# Mutating a minibinder against a Leifsonia DUF3846 protein

A tryptophan, with an arginine next to it, stands out on the target helix that forms one side of this binding site. Strands carrying small nonpolar residues and a lysine form the other side. The target is a DUF3846 domain-containing protein from Leifsonia, and the binder is a helical minibinder of 74 residues.

Target sequence: MIITGVRIDLDNTLCAVKLDNTSDSQRAAGIRDQVESAQPYALRFADGIEVWIDDEGPYRSERNHLLAAMVRKAYPEWSEPIHGRGLFLGVDPTDGTPTSLTTEQQIAVVTAWREASVEPTPVAVTAH

Starting binder: MYKFYFEDEELQELYDQAAEAVLARYGNNELLYDAYMEVLYMHYQYFQENGTDTPEQREDALQDARDALAYLRR

The two are predicted to dock like this:
Amino acid sequence: MIITGVRIDLDNTLCAVKLDNTSDSQRAAGIRDQVESAQPYALRFADGIEVWIDDEGPYRSERNHLLAAMVRKAYPEWSEPIHGRGLFLGVDPTDGTPTSLTTEQQIAVVTAWREASVEPTPVAVTAH
Amino acid sequence: MYKFYFEDEELQELYDQAAEAVLARYGNNELLYDAYMEVLYMHYQYFQENGTDTPEQREDALQDARDALAYLRR
């Protein structure tokens, strides 16, 4: 059994990923592997979509500015930096179990990714 | 630019049909056209990197293409 997700990497690339869903344990191991975290946690990103990110702490990998921008659009009050890879998965509304992203959900993630990419650098050109 | 190449003729046909369906449905909306083509392309890249040589890999690739095509033709 395979579920499909979308991973946003530090180089701003977007990748399809497939996780072993034969058991809860194998799915959880796949999420840890894809996020590169011993204890990843999920944020609700949109209807039926969650994003798995590395757990907190000042000693994370590099900041993922694009992923943080995507999350802040979903959570305007989000103030914390996000580090490392982000793994987007679907979520079953009845029990919270991670699921495949549907095609529509993958479109939503890609659209958010493209929108954040178009406004990439918070630094750059400020109006005078 | 989104180009797909598979040695497997069935996969090639499905991806050609999916790309054609994206163009037919969203060709007049650049934002949606690009988003749908990116989804198709990221799946294509997954299989170019991981392969379609085993029966399981091939079936996964066929299923992804069929799901995309079914969605585009809804």

Nothing here is measured in a lab: all structures and outcomes are computed predictions. Each variant is made from, and compared with, the baseline, meaning the best design so far. Mutated positions always belong to the binder.

## Y to F at position 71

Y71, in the binder's third helix, rests against target T103 and E104. With F engineered in, the target is predicted to find the binder an essentially unchanged partner. The ring keeps both contacts, so the hydroxyl seems dispensable here. The baseline retains Y71.

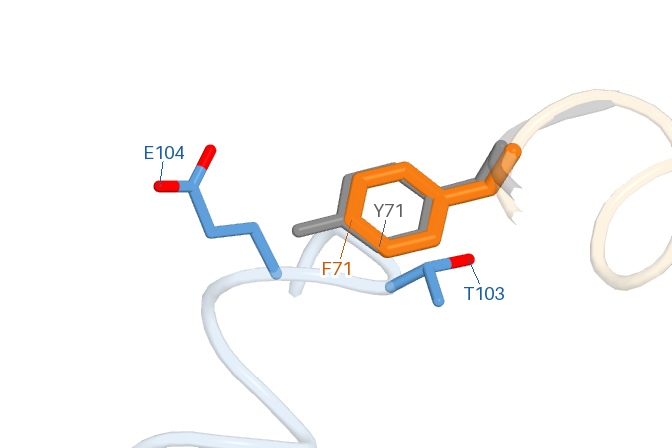
Y to F at position 71 beside target T103 and E104, with the old side chain gray, the new one orange and target residues blue. Each close-up shows one of several predicted models, with close polar atoms joined by dashes; only those that persist from model to model count as bonds in the text.

## Y to D at position 46

Y46, in the binder's second helix, lies against target A16 and K18. The mutation leaves a much weaker predicted binder. D46 only grazes those residues, suggesting that a negative charge near the lysine cannot replace the ring's packing.

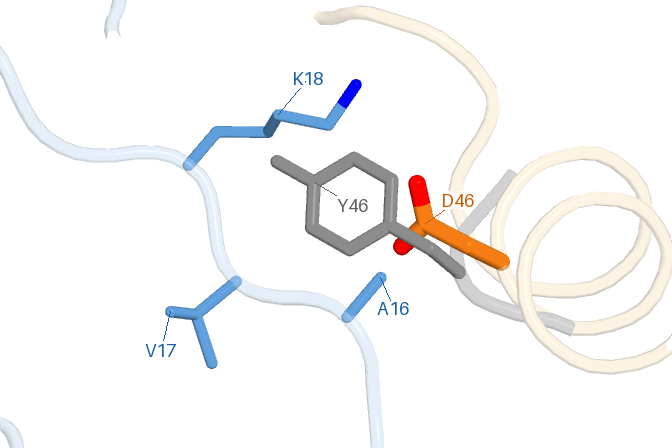
Y to D at position 46, with target A16, V17 and K18.

## D to L at position 34 and M to I at position 42

In the second helix, D34 forms a salt bridge with target R114, while M42 contacts target V6, L14, A16 and Q106. This variant's predicted affinity rises above the baseline's, and both mutations are carried forward.

L34 hardly reaches target R114, which instead forms a salt bridge with binder E38 and a hydrogen bond with binder Y2. I42 settles on target L14, C15 and A16, and binder Y46 adds target V17. Branched isoleucine may suit this nonpolar strand, but neither mutation can be credited alone.

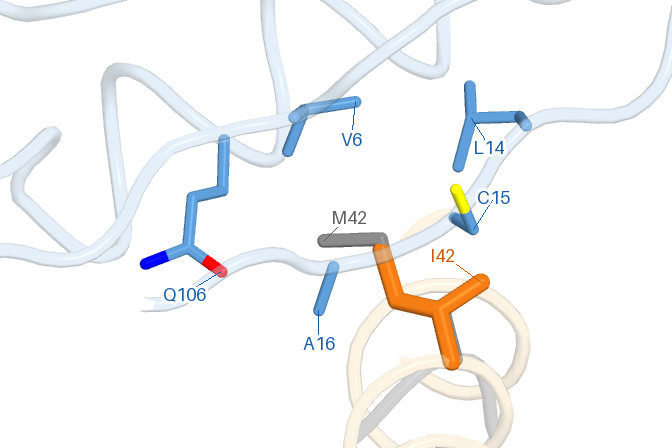
M to I at position 42, with target V6, L14, C15, A16 and Q106.

## Y to R at position 46

Y46 now touches target A16, V17 and K18. Arginine leaves the modelled hold far looser than the baseline's. The binder adopts a different pose, with R46 against target I2, T4 and S100 and hydrogen-bonded to the serine. A flexible cation is probably a poor substitute for a ring beside target K18.

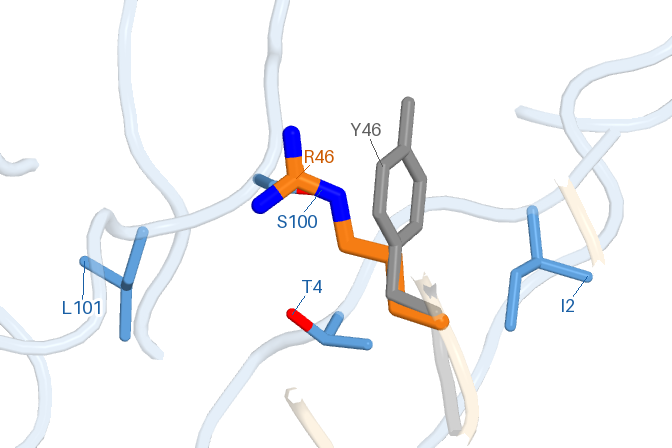
Y to R at position 46, with the old binder laid onto the new pose near target I2, T4, S100 and L101.

## Y to F at position 46

This mutation removes the hydroxyl from the ring lying on target A16, V17 and K18. For predicted binding, it is very harmful. F46 still meets target A16 and K18, though not V17. A polar group on the ring seems to matter, although no hydrogen bond from Y46 appears that would explain why.

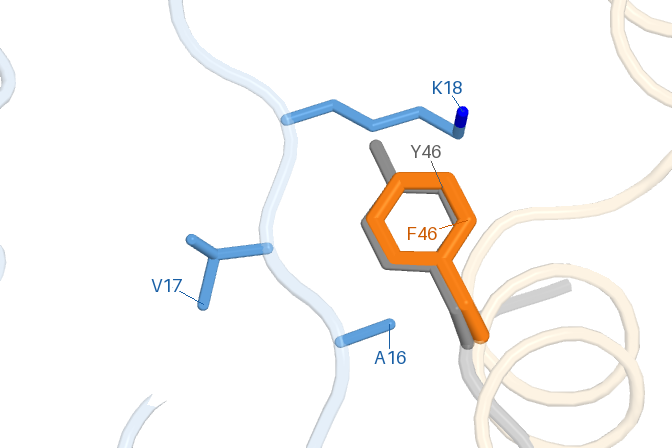
Y to F at position 46, with target A16, V17 and K18.

## F to L at position 47

F47, in the second helix, leans on target K18. The leucine variant's computed binding is far weaker than the baseline's. It cannot be placed reliably on the target, so its contacts are unknown. A broad aromatic face may be needed beside the lysine's hydrocarbon stem.

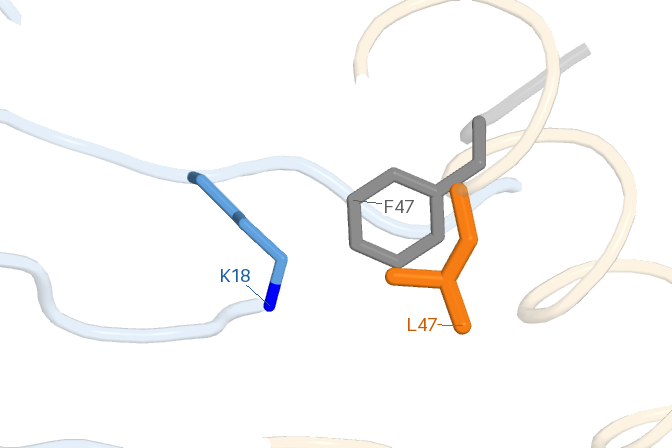
F to L at position 47, laid onto the earlier pose beside target K18.

## E to P at position 38

E38 lies against target V110 and W113 and pairs with R114. With proline here, the target is expected to find the binder a much looser partner. Of these contacts, P38 retains only V110. Proline also lacks a backbone amide hydrogen and probably disturbs the second helix.

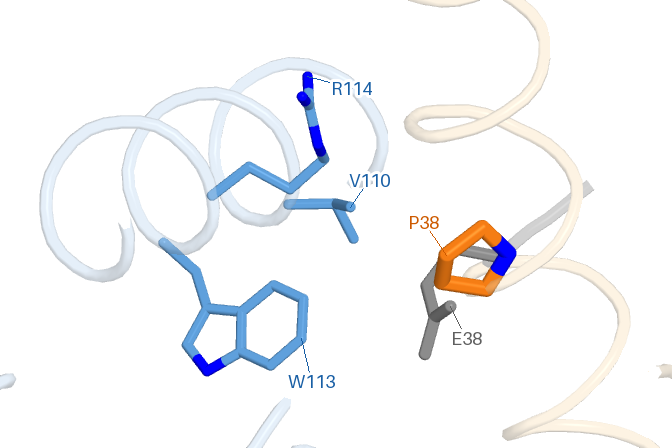
E to P at position 38, with target V110, W113 and R114.

## I to L at position 42

I42 covers target L14, C15 and A16. Leucine leaves the design a far weaker binder in the prediction. L42 reaches only target L14. Since these side chains are isomers, shape is the likely cause: moving the branch outward seems to spoil the fit along the strand.

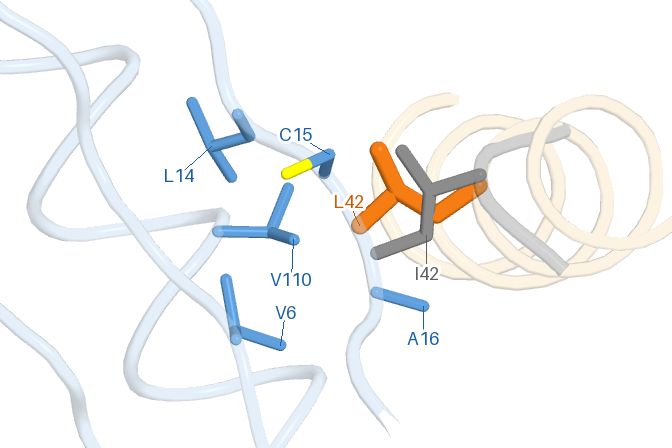
I to L at position 42, with target V6, L14, C15, A16 and V110.

## E to N at position 38 and H to L at position 43

E38 engages target V110, W113 and R114, and H43, on the same binder helix, hydrogen-bonds to target Q106. The variant's predicted affinity sinks below the baseline's. N38 keeps only target V110, and L43 merely brushes target T4, A16 and Q106. Binder D60 gains a salt bridge to target K18, apparently too little compensation. Either mutation could be responsible.

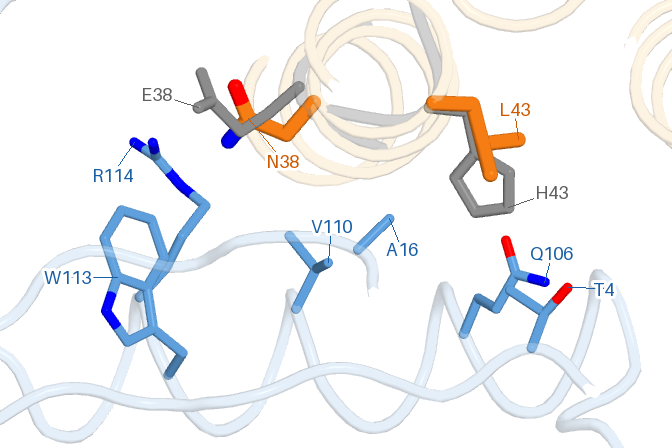
E to N at position 38 and H to L at position 43, with the old binder laid onto the new pose near target Q106, V110, W113 and R114.

## V to Q at position 39

V39, in the second helix, nestles among Q106, I107 and V110 of the target helix. Glutamine leaves the predicted hold much looser. No dependable pose emerges, but a longer, polar side chain plausibly fits badly in this largely nonpolar spot.

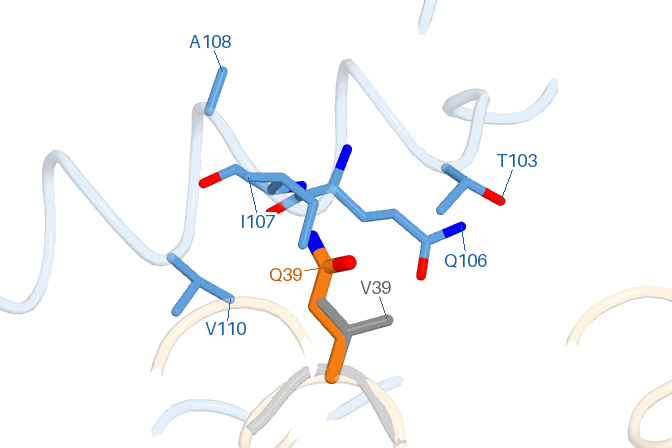
V to Q at position 39, laid onto the earlier pose near target Q106, I107 and V110.

## I to W at position 42

Tryptophan replaces the isoleucine facing target L14, C15 and A16. For modelled binding, this is severely damaging. The binder finds no convincing placement, perhaps because the indole is too bulky to fit against the strand.

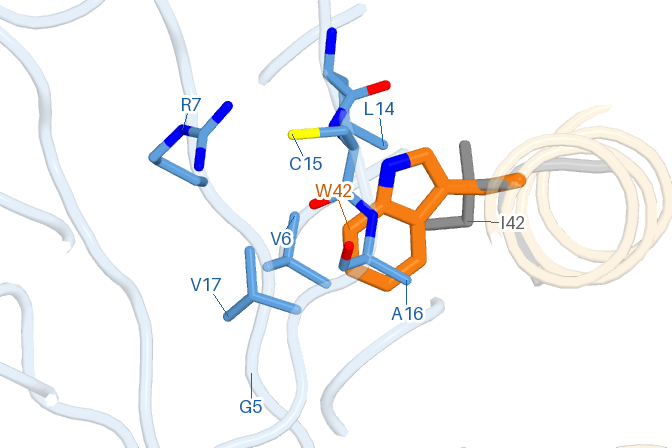
I to W at position 42, laid onto the earlier pose near target V6, L14, C15 and A16.

## F to Q at position 47

Glutamine replaces the ring resting on target K18. This variant's predicted binding is much weaker than the baseline's. Its pose is unresolved, as with leucine, which points to the lost ring more than the added polarity.

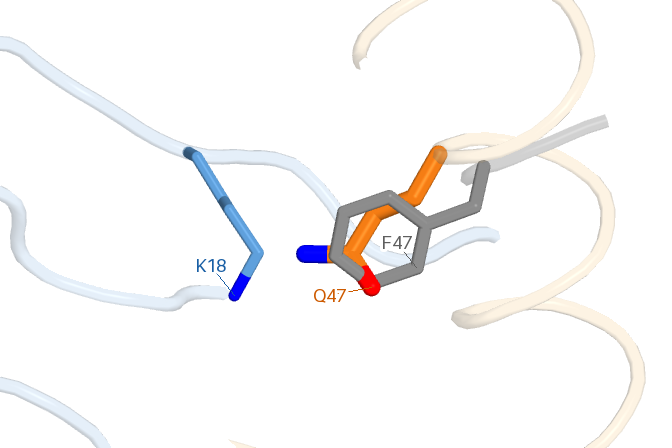
F to Q at position 47, laid onto the earlier pose beside target K18.

## E to Q at position 38

E38 touches target V110 and W113 and offers its charge to R114. Given glutamine instead, the target is predicted to find the binder a looser partner. Q38 preserves the packing but loses the salt bridge, suggesting that negative charge is useful near the arginine.

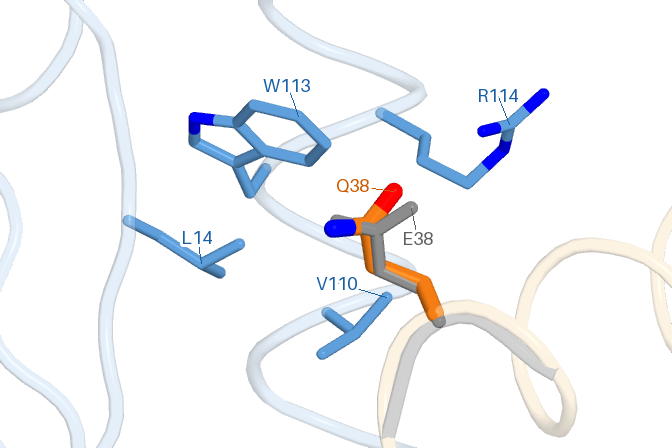
E to Q at position 38, with target L14, V110, W113 and R114.

## F to W at position 47

This mutation enlarges the ring that contacts target K18. It leaves a roughly equal predicted binder, and F47 stays. W47 only skims the lysine, while binder D60 picks up target I2. Aromatic bulk may therefore matter more than the lysine contact itself.

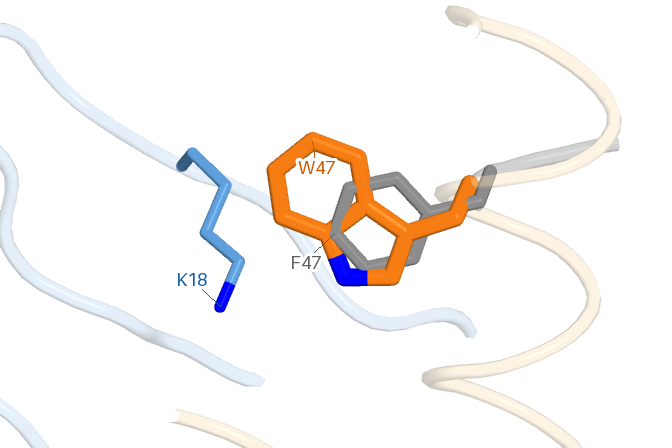
F to W at position 47, with target K18.

## I to V at position 42 and D to T at position 64

I42 sits on target L14, C15 and A16, and D64, in the third helix, forms a salt bridge with target K18. The variant's computed affinity falls far below the baseline's. The pose shifts, V42 loses target A16, and T64 scarcely meets target K18, which pairs with binder D60 instead. Reduced packing and the missing charge may both contribute, but their effects cannot be separated.

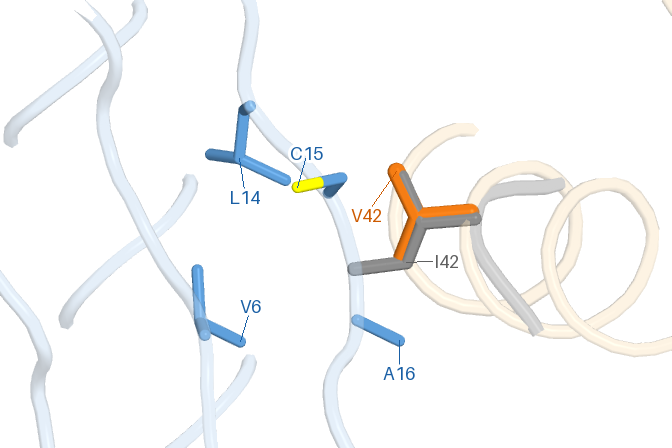
I to V at position 42, with target V6, L14, C15 and A16.

## Y to F at position 71 and R to Q at position 74

In this baseline, Y71 contacts target T103 and E104 and hydrogen-bonds to the latter, while the terminal R74 has no lasting target contact. Together the mutations leave the modelled hold looser. F71 keeps the packing without the hydrogen bond, and Q74 remains unengaged. The hydroxyl, dispensable in the starting design, may count now that it has a partner, but position 74 could also contribute.

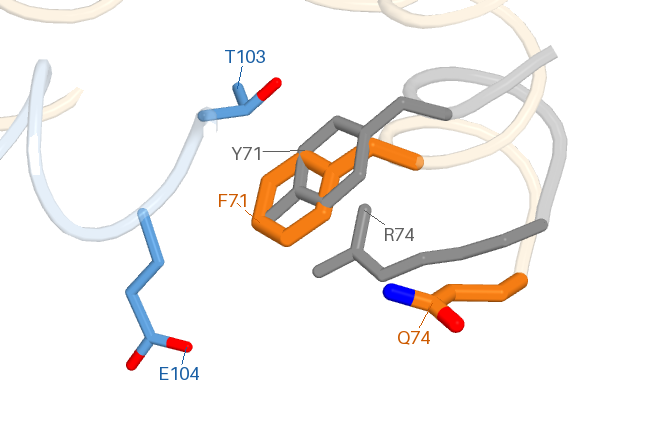
Y to F at position 71 and R to Q at position 74, with target T103 and E104.

## V to A at position 39

V39 fills the space by target Q106, I107 and V110. For predicted binding, alanine is harmful. A39 makes only glancing contact with target I107 and V110, so it probably underfills this space.

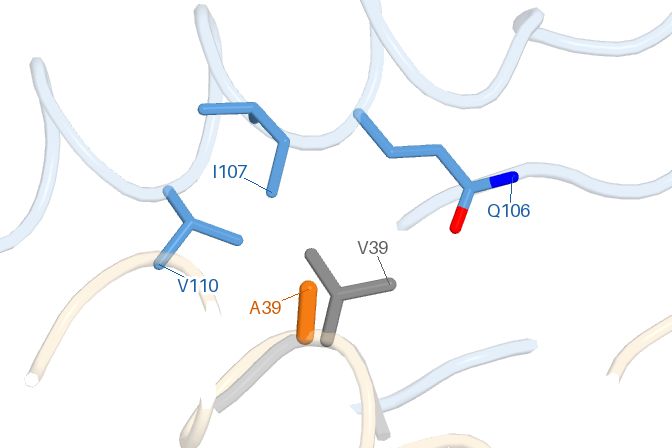
V to A at position 39, with target Q106, I107 and V110.

## Y to A at position 36

Y36, in the second helix, presses on target I107. The alanine variant's predicted binding is stronger than the baseline's, and the mutation is carried forward.

A36 still touches target I107, binder Y26 from the first helix joins it there, and binder L31 gains target T111 and E115. Removing the ring plausibly lets these neighbours approach. Binder A35 loses target I107, and the bonds from binder Y2 and E38 to target R114 disappear, so those contacts seem dispensable here.

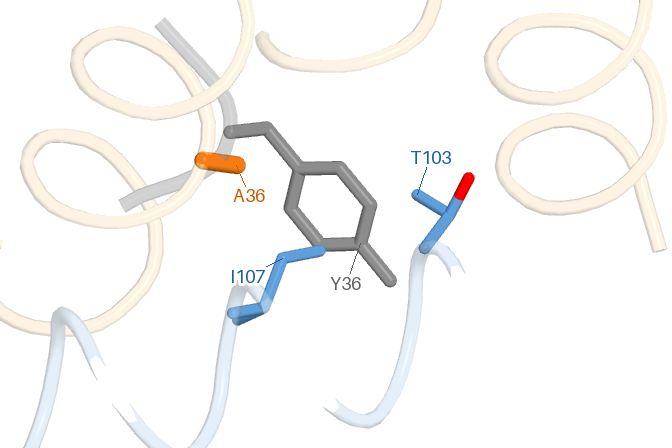
Y to A at position 36, with target T103 and I107.

## Y to H at position 46

In the new baseline, Y46 lies on target A16 and K18. With histidine, the target is expected to find the binder much the same partner, and Y46 stays. H46 contacts only target K18, which binder F47 no longer touches. Histidine, like tyrosine, is both aromatic and polar, a combination that D, R and F lack, although those were tried on earlier baselines.

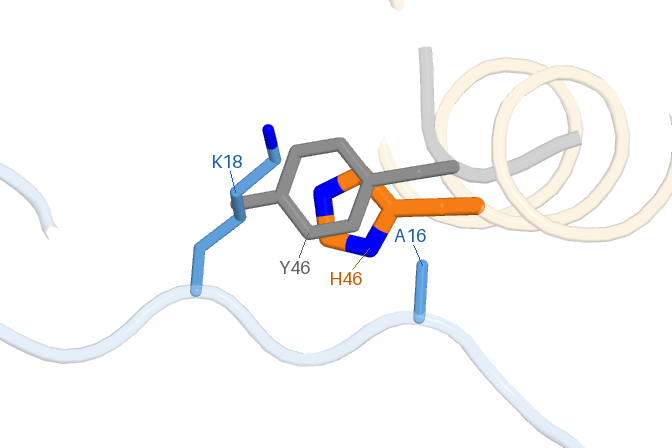
Y to H at position 46, with target A16 and K18.

## The resulting design

The best design combines D to L at position 34, Y to A at position 36 and M to I at position 42. It is predicted to bind far better than the starting binder, with a confidently modelled interface.

Final binder: MYKFYFEDEELQELYDQAAEAVLARYGNNELLYLAAMEVLYIHYQYFQENGTDTPEQREDALQDARDALAYLRR

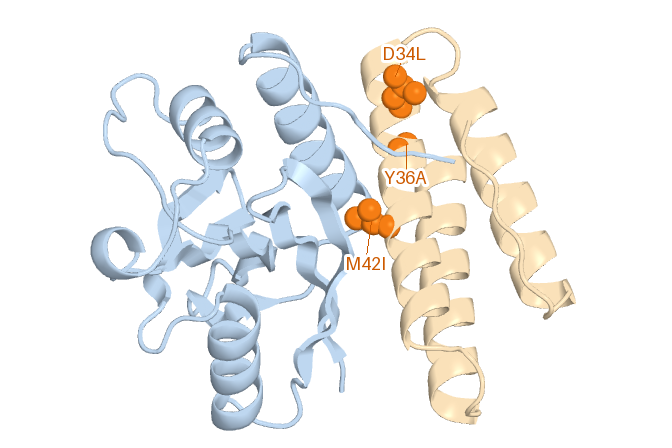
The whole final complex, with the target pale blue, the binder pale orange and side chains that differ from the start as orange spheres.

## What this target wants

The predictions favor a binder helix spanning the target's helix and strands, centred on closely fitting, beta-branched side chains: V39 against target Q106, I107 and V110, and I42 against target V6 and L14 to A16. Near target K18, they favor a polar aromatic at binder position 46 (Y or H) and an aromatic at 47 (F or W). Glutamate suits position 38, by target W113 and R114, and small alanine suits position 36, by target I107.

Binder H43 bonds to target Q106, D64 pairs with target K18, and L34 rests on target R114, though none is tested alone. Binder Y71 adds a ring over target T103, E104 and I107.

The predictions argue against proline or loss of charge at position 38, a smaller or a longer polar residue at 39, leucine or tryptophan at 42, removing the ring at 46 or 47, and a purely nonpolar ring at 46.